Student: A threonine in one loop of the target is touched by both chains of this antibody Fv. The target is ferrous iron transport protein A from Flavobacteriaceae, and numbering runs sequentially along each chain.

Target: MLLSALKKGEKSRIVSIDTNCTNEVYQRFLDLGFVPGALVELQNISPLGDPMAFMIHNTLISLRKIDADKIIVENGKEETSC

Starting design: VH: QVQLQESGPGLVKPSETLSLTCTVSGFSVSSYNLHWVRQAPGKGLEWLGVIRRSGTTNYNTPFTSRLTISVDTSKNQFSLKLSSVTAADTAVYYCAREYLATIAHWGQGTLVTVSS VL: EIVLTQSPDFQSVTPKEKVTITCRASQSVLYRLHWYQQKPDQSPKLLIKHVKVLESGIPSRFSGSGSGTDFTLTINSLEAEDAATYYCQQDLGNIYTFGQGTKLEIK

Co-folded model of the target and the binder:
Amino acid sequence: MLLSALKKGEKSRIVSIDTNCTNEVYQRFLDLGFVPGALVELQNISPLGDPMAFMIHNTLISLRKIDADKIIVENGKEETSC
Amino acid sequence: QVQLQESGPGLVKPSETLSLTCTVSGFSVSSYNLHWVRQAPGKGLEWLGVIRRSGTTNYNTPFTSRLTISVDTSKNQFSLKLSSVTAADTAVYYCAREYLATIAHWGQGTLVTVSS
Amino acid sequence: EIVLTQSPDFQSVTPKEKVTITCRASQSVLYRLHWYQQKPDQSPKLLIKHVKVLESGIPSRFSGSGSGTDFTLTINSLEAEDAATYYCQQDLGNIYTFGQGTKLEIK
């Protein structure tokens, strides 16, 4: 599923970045910490639904929804941690 | 359930055009990047090209002048045309769907022999 | 063009052993390196995506590692059913490429 499809408080792991992105865009997401296998949690959504705040590598990263749409995560497997 | 199935002639004469169709079910051809990959008998995998969900195509360098990949959304199919074939084009041809940024779902493959 | 070179081309292995296969890229592919398994007369099967992410349904004895130009597929306790040819594949550029393949046979 897409990173933008996470609900507040949900965790998942990064799978990849959309292959339709340029290599420059791909490298920028890697530089922000969106590397394969990294744990990510949606912590907050702006009242307008954009931007979205994600915790990754103990750092809070804000993305616009259009940018979160480019990041692919595993289907939500964190339900048992509640 | 996601399925891909190659179809087309198993025998093509040299210098003619190899034409294959991939019929899919469980998804729309317009929503995913779609690939063709081939494998000559006893050899490794060779990526031929992709048609992206945007409509943009990318072809492997040796095939840029001979290869066309296209989509027919009304039939939920995509196709391969390879012109001016020789015996070196004898291979099993696979269609495949890119899913979650990798080539994940493959057809069964169809053997195409180029022979007089 | 990004060339992927696998090593070894062929390996005969005993069940329960640890097996490693390497893939070297001619230039950095970042994390855009994937592994496929192909058994005789079958379609390729995706095993590991983006270096180390297991595809759904793949046994945990398979793992991947590496970055940049040097990558490894590991099978931590070979099963008889793992006899197959293994391919690495990259998709960093607009042109995708496969390694030449590594064939594993069971002794």

How do they meet?

Tutor: Every structure and binding effect here is computed, not measured. That threonine is target T19, which, along with neighbouring N20, receives hydrogen bonds from the heavy chain. The light chain covers the target helix around Y26 and a patch around V15 and P36.

Student: With the start as the current lead, does heavy-chain E98Q plus light-chain L92M gain or lose affinity?

Tutor: It loses a great deal of predicted affinity. Heavy-chain E98 hydrogen-bonds to target T19, while light-chain L92 rests against target N23 and Y26. The variant has no reliable modelled placement, and neither swap can be blamed alone.

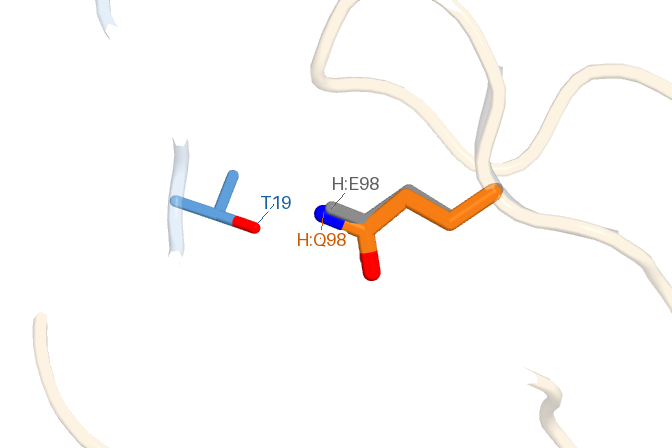
Heavy-chain E98Q is overlaid on the lead's pose near target T19, with the old side chain gray, the new one orange and the target blue. Here and below, any dashes link polar atoms that lie close in one sampled model; the text counts only contacts that most of the models share.

Student: Would heavy-chain R52H with E98Y outcompete the current lead?

Tutor: No, it is predicted to lose badly. Heavy-chain R52 hydrogen-bonds to target N20 and the backbone of T19, so both swaps put rings in place of charged groups holding the same loop. Where those rings would settle is uncertain.

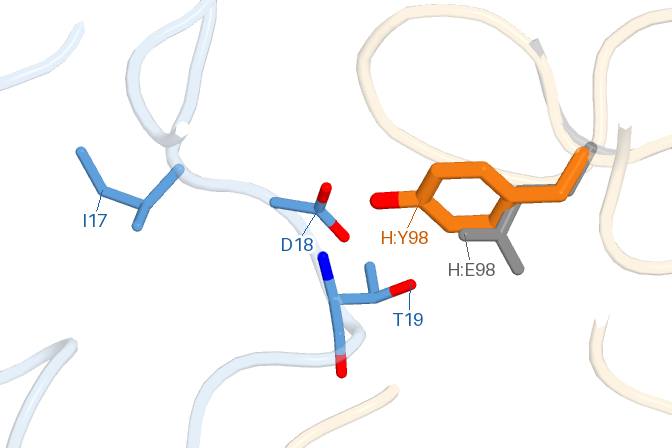
Heavy-chain E98Y is overlaid on the lead's pose beside target I17, D18 and T19.

Student: Does heavy-chain R52T with E98Y give the target a stronger partner?

Tutor: No, a weaker one by prediction, though the drop is smaller than with histidine. The same hydrogen bonds to target T19 and N20 are at stake, but without a dependable structure, the milder loss goes unexplained.

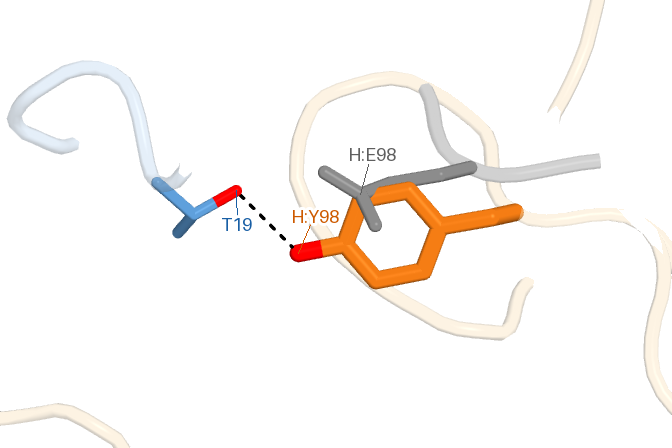
Heavy-chain E98Y is shown with target T19.

Student: In what direction, if any, would heavy-chain A101Y move binding?

Tutor: Sharply downward, in the prediction. This CDR-H3 alanine just grazes target S16, I17, T19 and I72. No clear bound arrangement emerges with tyrosine, whose ring probably needs more room than those residues leave.

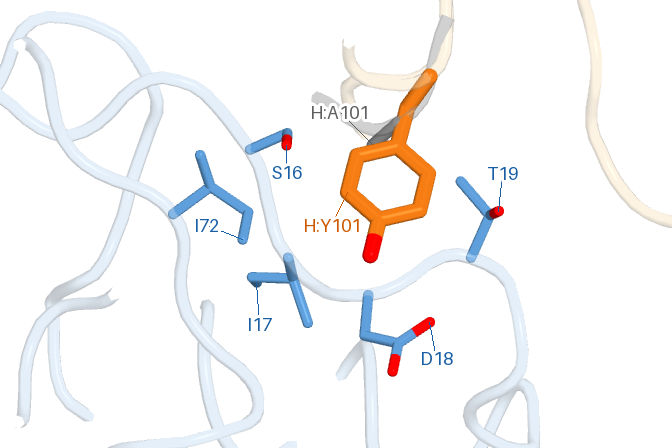
Heavy-chain A101Y appears among target S16, I17, D18, T19 and I72.

Student: Does heavy-chain N33T with light-chain L30Y gain or lose affinity?

Tutor: Computed affinity falls steeply. Heavy-chain N33 hydrogen-bonds to target T19 and N20, and light-chain L30 lies against the target helix at Y26, Q27 and L30. Threonine may fall short of the loop, or tyrosine may crowd the helix, but the variant cannot be placed well enough to tell.

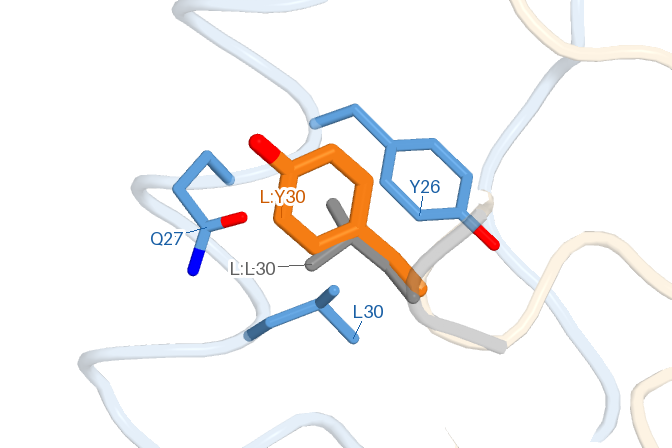
Light-chain L30Y faces target Y26, Q27 and L30.

Student: Would heavy-chain R52T alone outcompete the current lead?

Tutor: No, it is expected to lose. Its placement is unresolved, but threonine is probably too short to reach target T19 and N20 as arginine does. This swap ranks much as it does when paired with heavy-chain E98Y, so that pair says little about the glutamate itself.

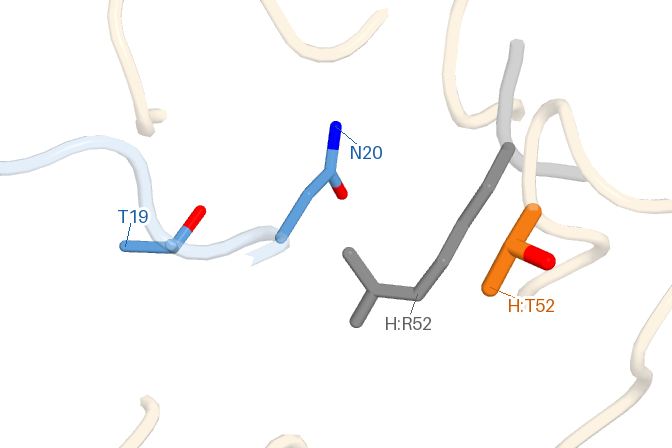
Heavy-chain R52T is shown with target T19 and N20.

Student: Does light-chain V53M give the target a stronger partner?

Tutor: Yes, a far stronger one in the prediction. This CDR-L2 valine only brushes target P36, whereas methionine spreads across target I14, V15, P36, G37 and E74. A longer, flexible nonpolar side chain seems to fill space that valine leaves open. That apparently outweighs losing the hydrogen bonds from heavy-chain R52 to the target T19 backbone and from light-chain H50 to target S16. This variant becomes the current lead.

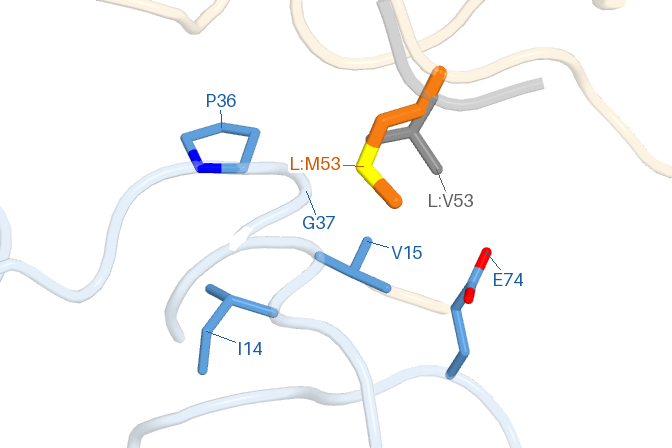
Light-chain V53M appears with target I14, V15, P36, G37 and E74.

Student: Which way, if any, would heavy-chain R52K move binding?

Tutor: Modelled binding stays about level. Arginine in the current lead hydrogen-bonds to target T19 and N20, and lysine keeps the bond to N20. Set beside threonine, this suggests that a long, positive donor reaching N20 is enough. The lead keeps arginine.

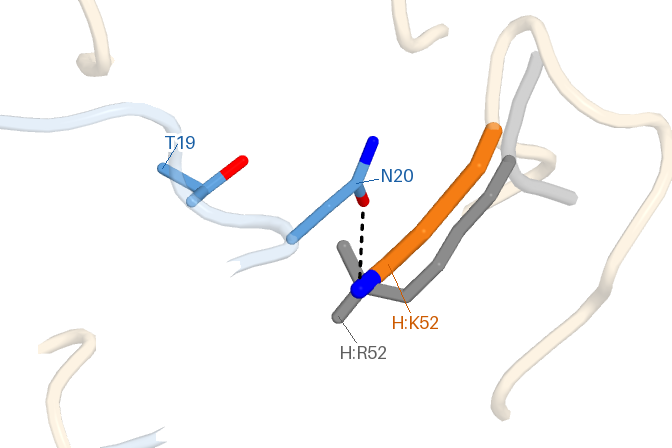
Heavy-chain R52K is drawn beside target T19 and N20.

Student: Does heavy-chain S54D with L100E gain or lose affinity?

Tutor: It gains predicted affinity, and both swaps join the current lead. Heavy-chain position 54 has no steady target contact before or after, and glutamate at 100 leans on target I72 as leucine does. Heavy-chain R52 even gives up its hydrogen bond to target T19. The contacts do not explain the gain, and neither swap can take sole credit.

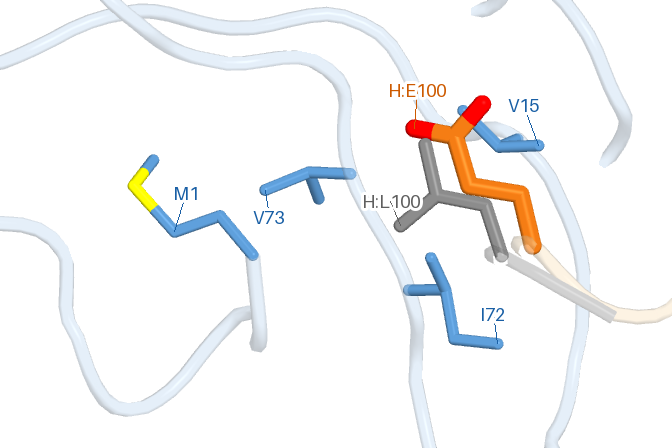
Heavy-chain L100E is shown with target M1, V15, I72 and V73.

Student: Would light-chain R32W outcompete the current lead?

Tutor: No, it is predicted to lose by a wide margin. This CDR-L1 arginine lies against target Y26, and the tryptophan variant finds no convincing fit. A broad, rigid ring may be unsuited to a space occupied by a slender, charged side chain.

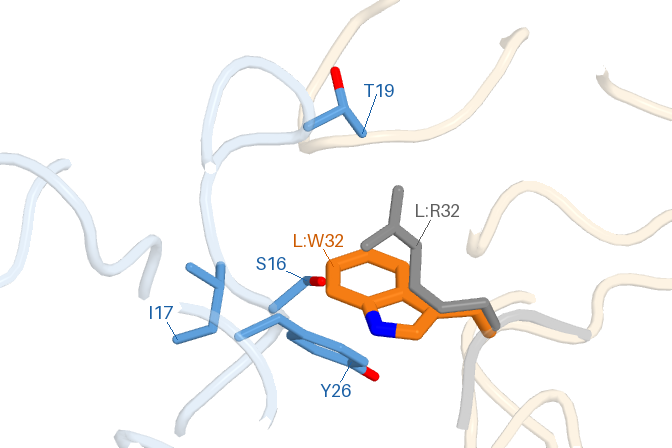
Light-chain R32W is overlaid on the lead's pose near target S16, I17, T19 and Y26.

Student: Does heavy-chain A101L make a stronger partner?

Tutor: No, a much weaker one by computation. Alanine's glancing contacts with target S16, I17, T19 and I72 give way to an uncertain placement. Since leucine fares like tyrosine, bulk is the likely problem, whether aromatic or not.

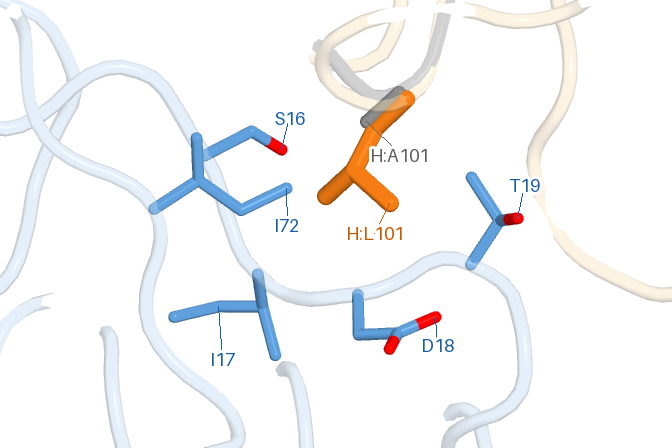
Heavy-chain A101L is overlaid on the lead's pose among target S16, I17, D18, T19 and I72.

Student: In what direction, if any, would light-chain R32L move binding?

Tutor: Far downward, as modelled. Arginine's contact with target Y26 again has no trustworthy replacement. Leucine is smaller than tryptophan, so crowding alone hardly explains both results. The position more likely needs arginine's reach, charge or polar tip.

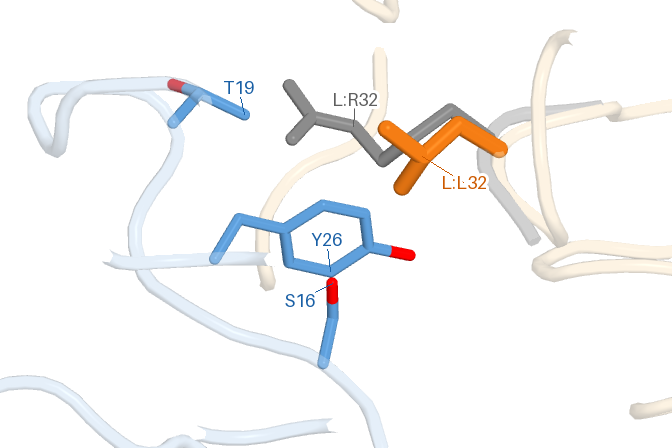
Light-chain R32L is overlaid on the lead's pose beside target S16, T19 and Y26.

Student: Does heavy-chain A101G with light-chain L92M gain or lose affinity?

Tutor: It loses predicted affinity. Glycine drops alanine's faint touch on target I17. Methionine still meets target N23, but lacks leucine's backbone hydrogen bond there and its contact with target Y26. Light-chain M53 also parts from target E74. Looser packing may be the cause, with either swap or both responsible.

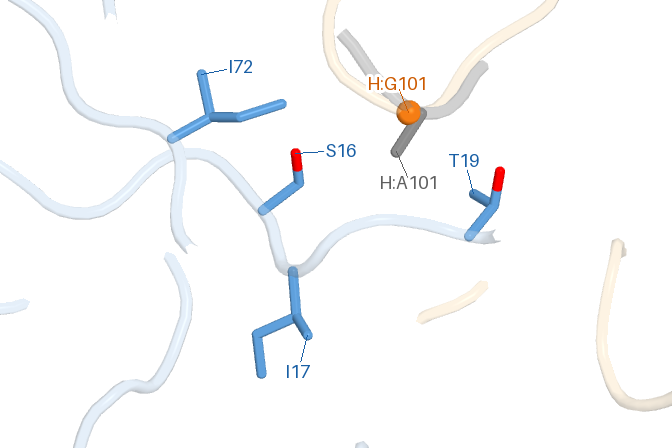
Heavy-chain A101G appears with target S16, I17, T19 and I72.

Student: Would light-chain D91N outcompete the current lead?

Tutor: Yes, it is predicted to, and it becomes the current lead. This CDR-L3 aspartate has no steady target contact, and asparagine only skims target T19. Elsewhere, light-chain R32 gains a hydrogen bond to target S16, light-chain Y31 gains a backbone hydrogen bond to target Y26, and heavy-chain E100 reaches target V15. Removing the negative charge may free that arginine to engage the target.

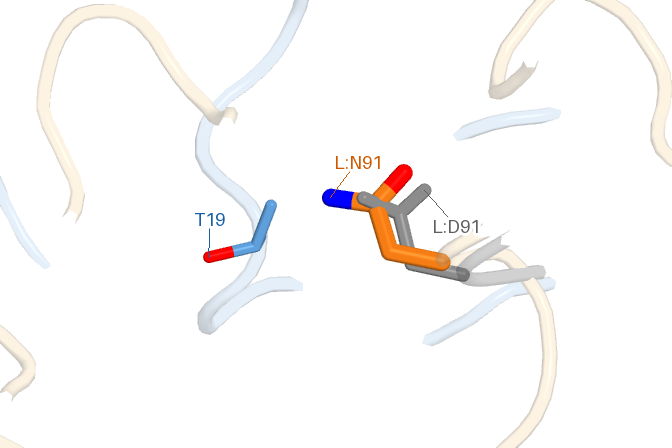
Light-chain D91N is drawn with target T19.

Student: Does heavy-chain E100Q give the target a stronger partner?

Tutor: No, a roughly equivalent one in the prediction. Both side chains rest on target V15 and I72, suggesting that the charge is dispensable. Light-chain K49 loses touch with target V15, and light-chain M53 with target G37, at no evident cost. The lead keeps glutamate.

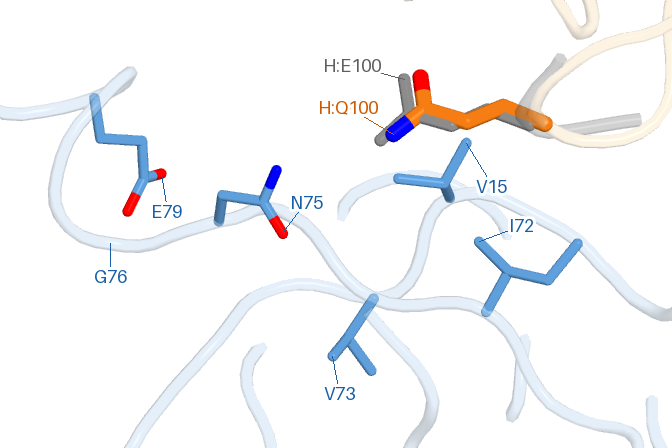
Heavy-chain E100Q is shown with target V15, I72, V73 and nearby residues.

Student: Which design ranks best overall?

Tutor: The one carrying heavy-chain S54D and L100E with light-chain V53M and D91N. It is predicted to bind far better than the start, with a confidently modelled interface.

Its sequence: VH: QVQLQESGPGLVKPSETLSLTCTVSGFSVSSYNLHWVRQAPGKGLEWLGVIRRDGTTNYNTPFTSRLTISVDTSKNQFSLKLSSVTAADTAVYYCAREYEATIAHWGQGTLVTVSS VL: EIVLTQSPDFQSVTPKEKVTITCRASQSVLYRLHWYQQKPDQSPKLLIKHVKMLESGIPSRFSGSGSGTDFTLTINSLEAEDAATYYCQQNLGNIYTFGQGTKLEIK

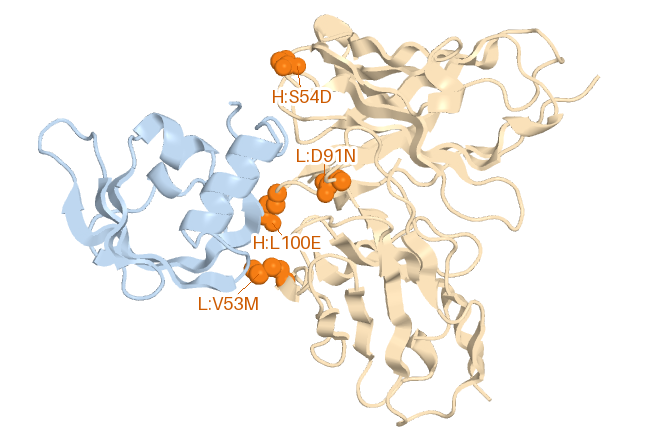
The whole complex shows the target in pale blue and the binder in pale orange, with side chains that differ from the start as orange spheres.

Student: What does this target want from a binder?

Tutor: The predictions favor polar partners for the target loop from D18 to N20. Heavy-chain N33 and E98 supply hydrogen bonds and R53 a salt bridge, though none is tested alone. Heavy-chain position 52 prefers a long, positive donor, either arginine or lysine.

They also favor nonpolar cover from light-chain L30 and L92 on the target helix, and from light-chain Y31 and H50 around target P36. The clearest gain comes beside that proline, from methionine at light-chain 53. Light-chain 91 does better with neutral asparagine than aspartate, and heavy-chain 100 accepts glutamate or glutamine in a design with heavy-chain D54.

The predictions argue against bulk in place of heavy-chain A101, hydrophobic replacements for light-chain R32, and a short side chain such as threonine at heavy-chain 52.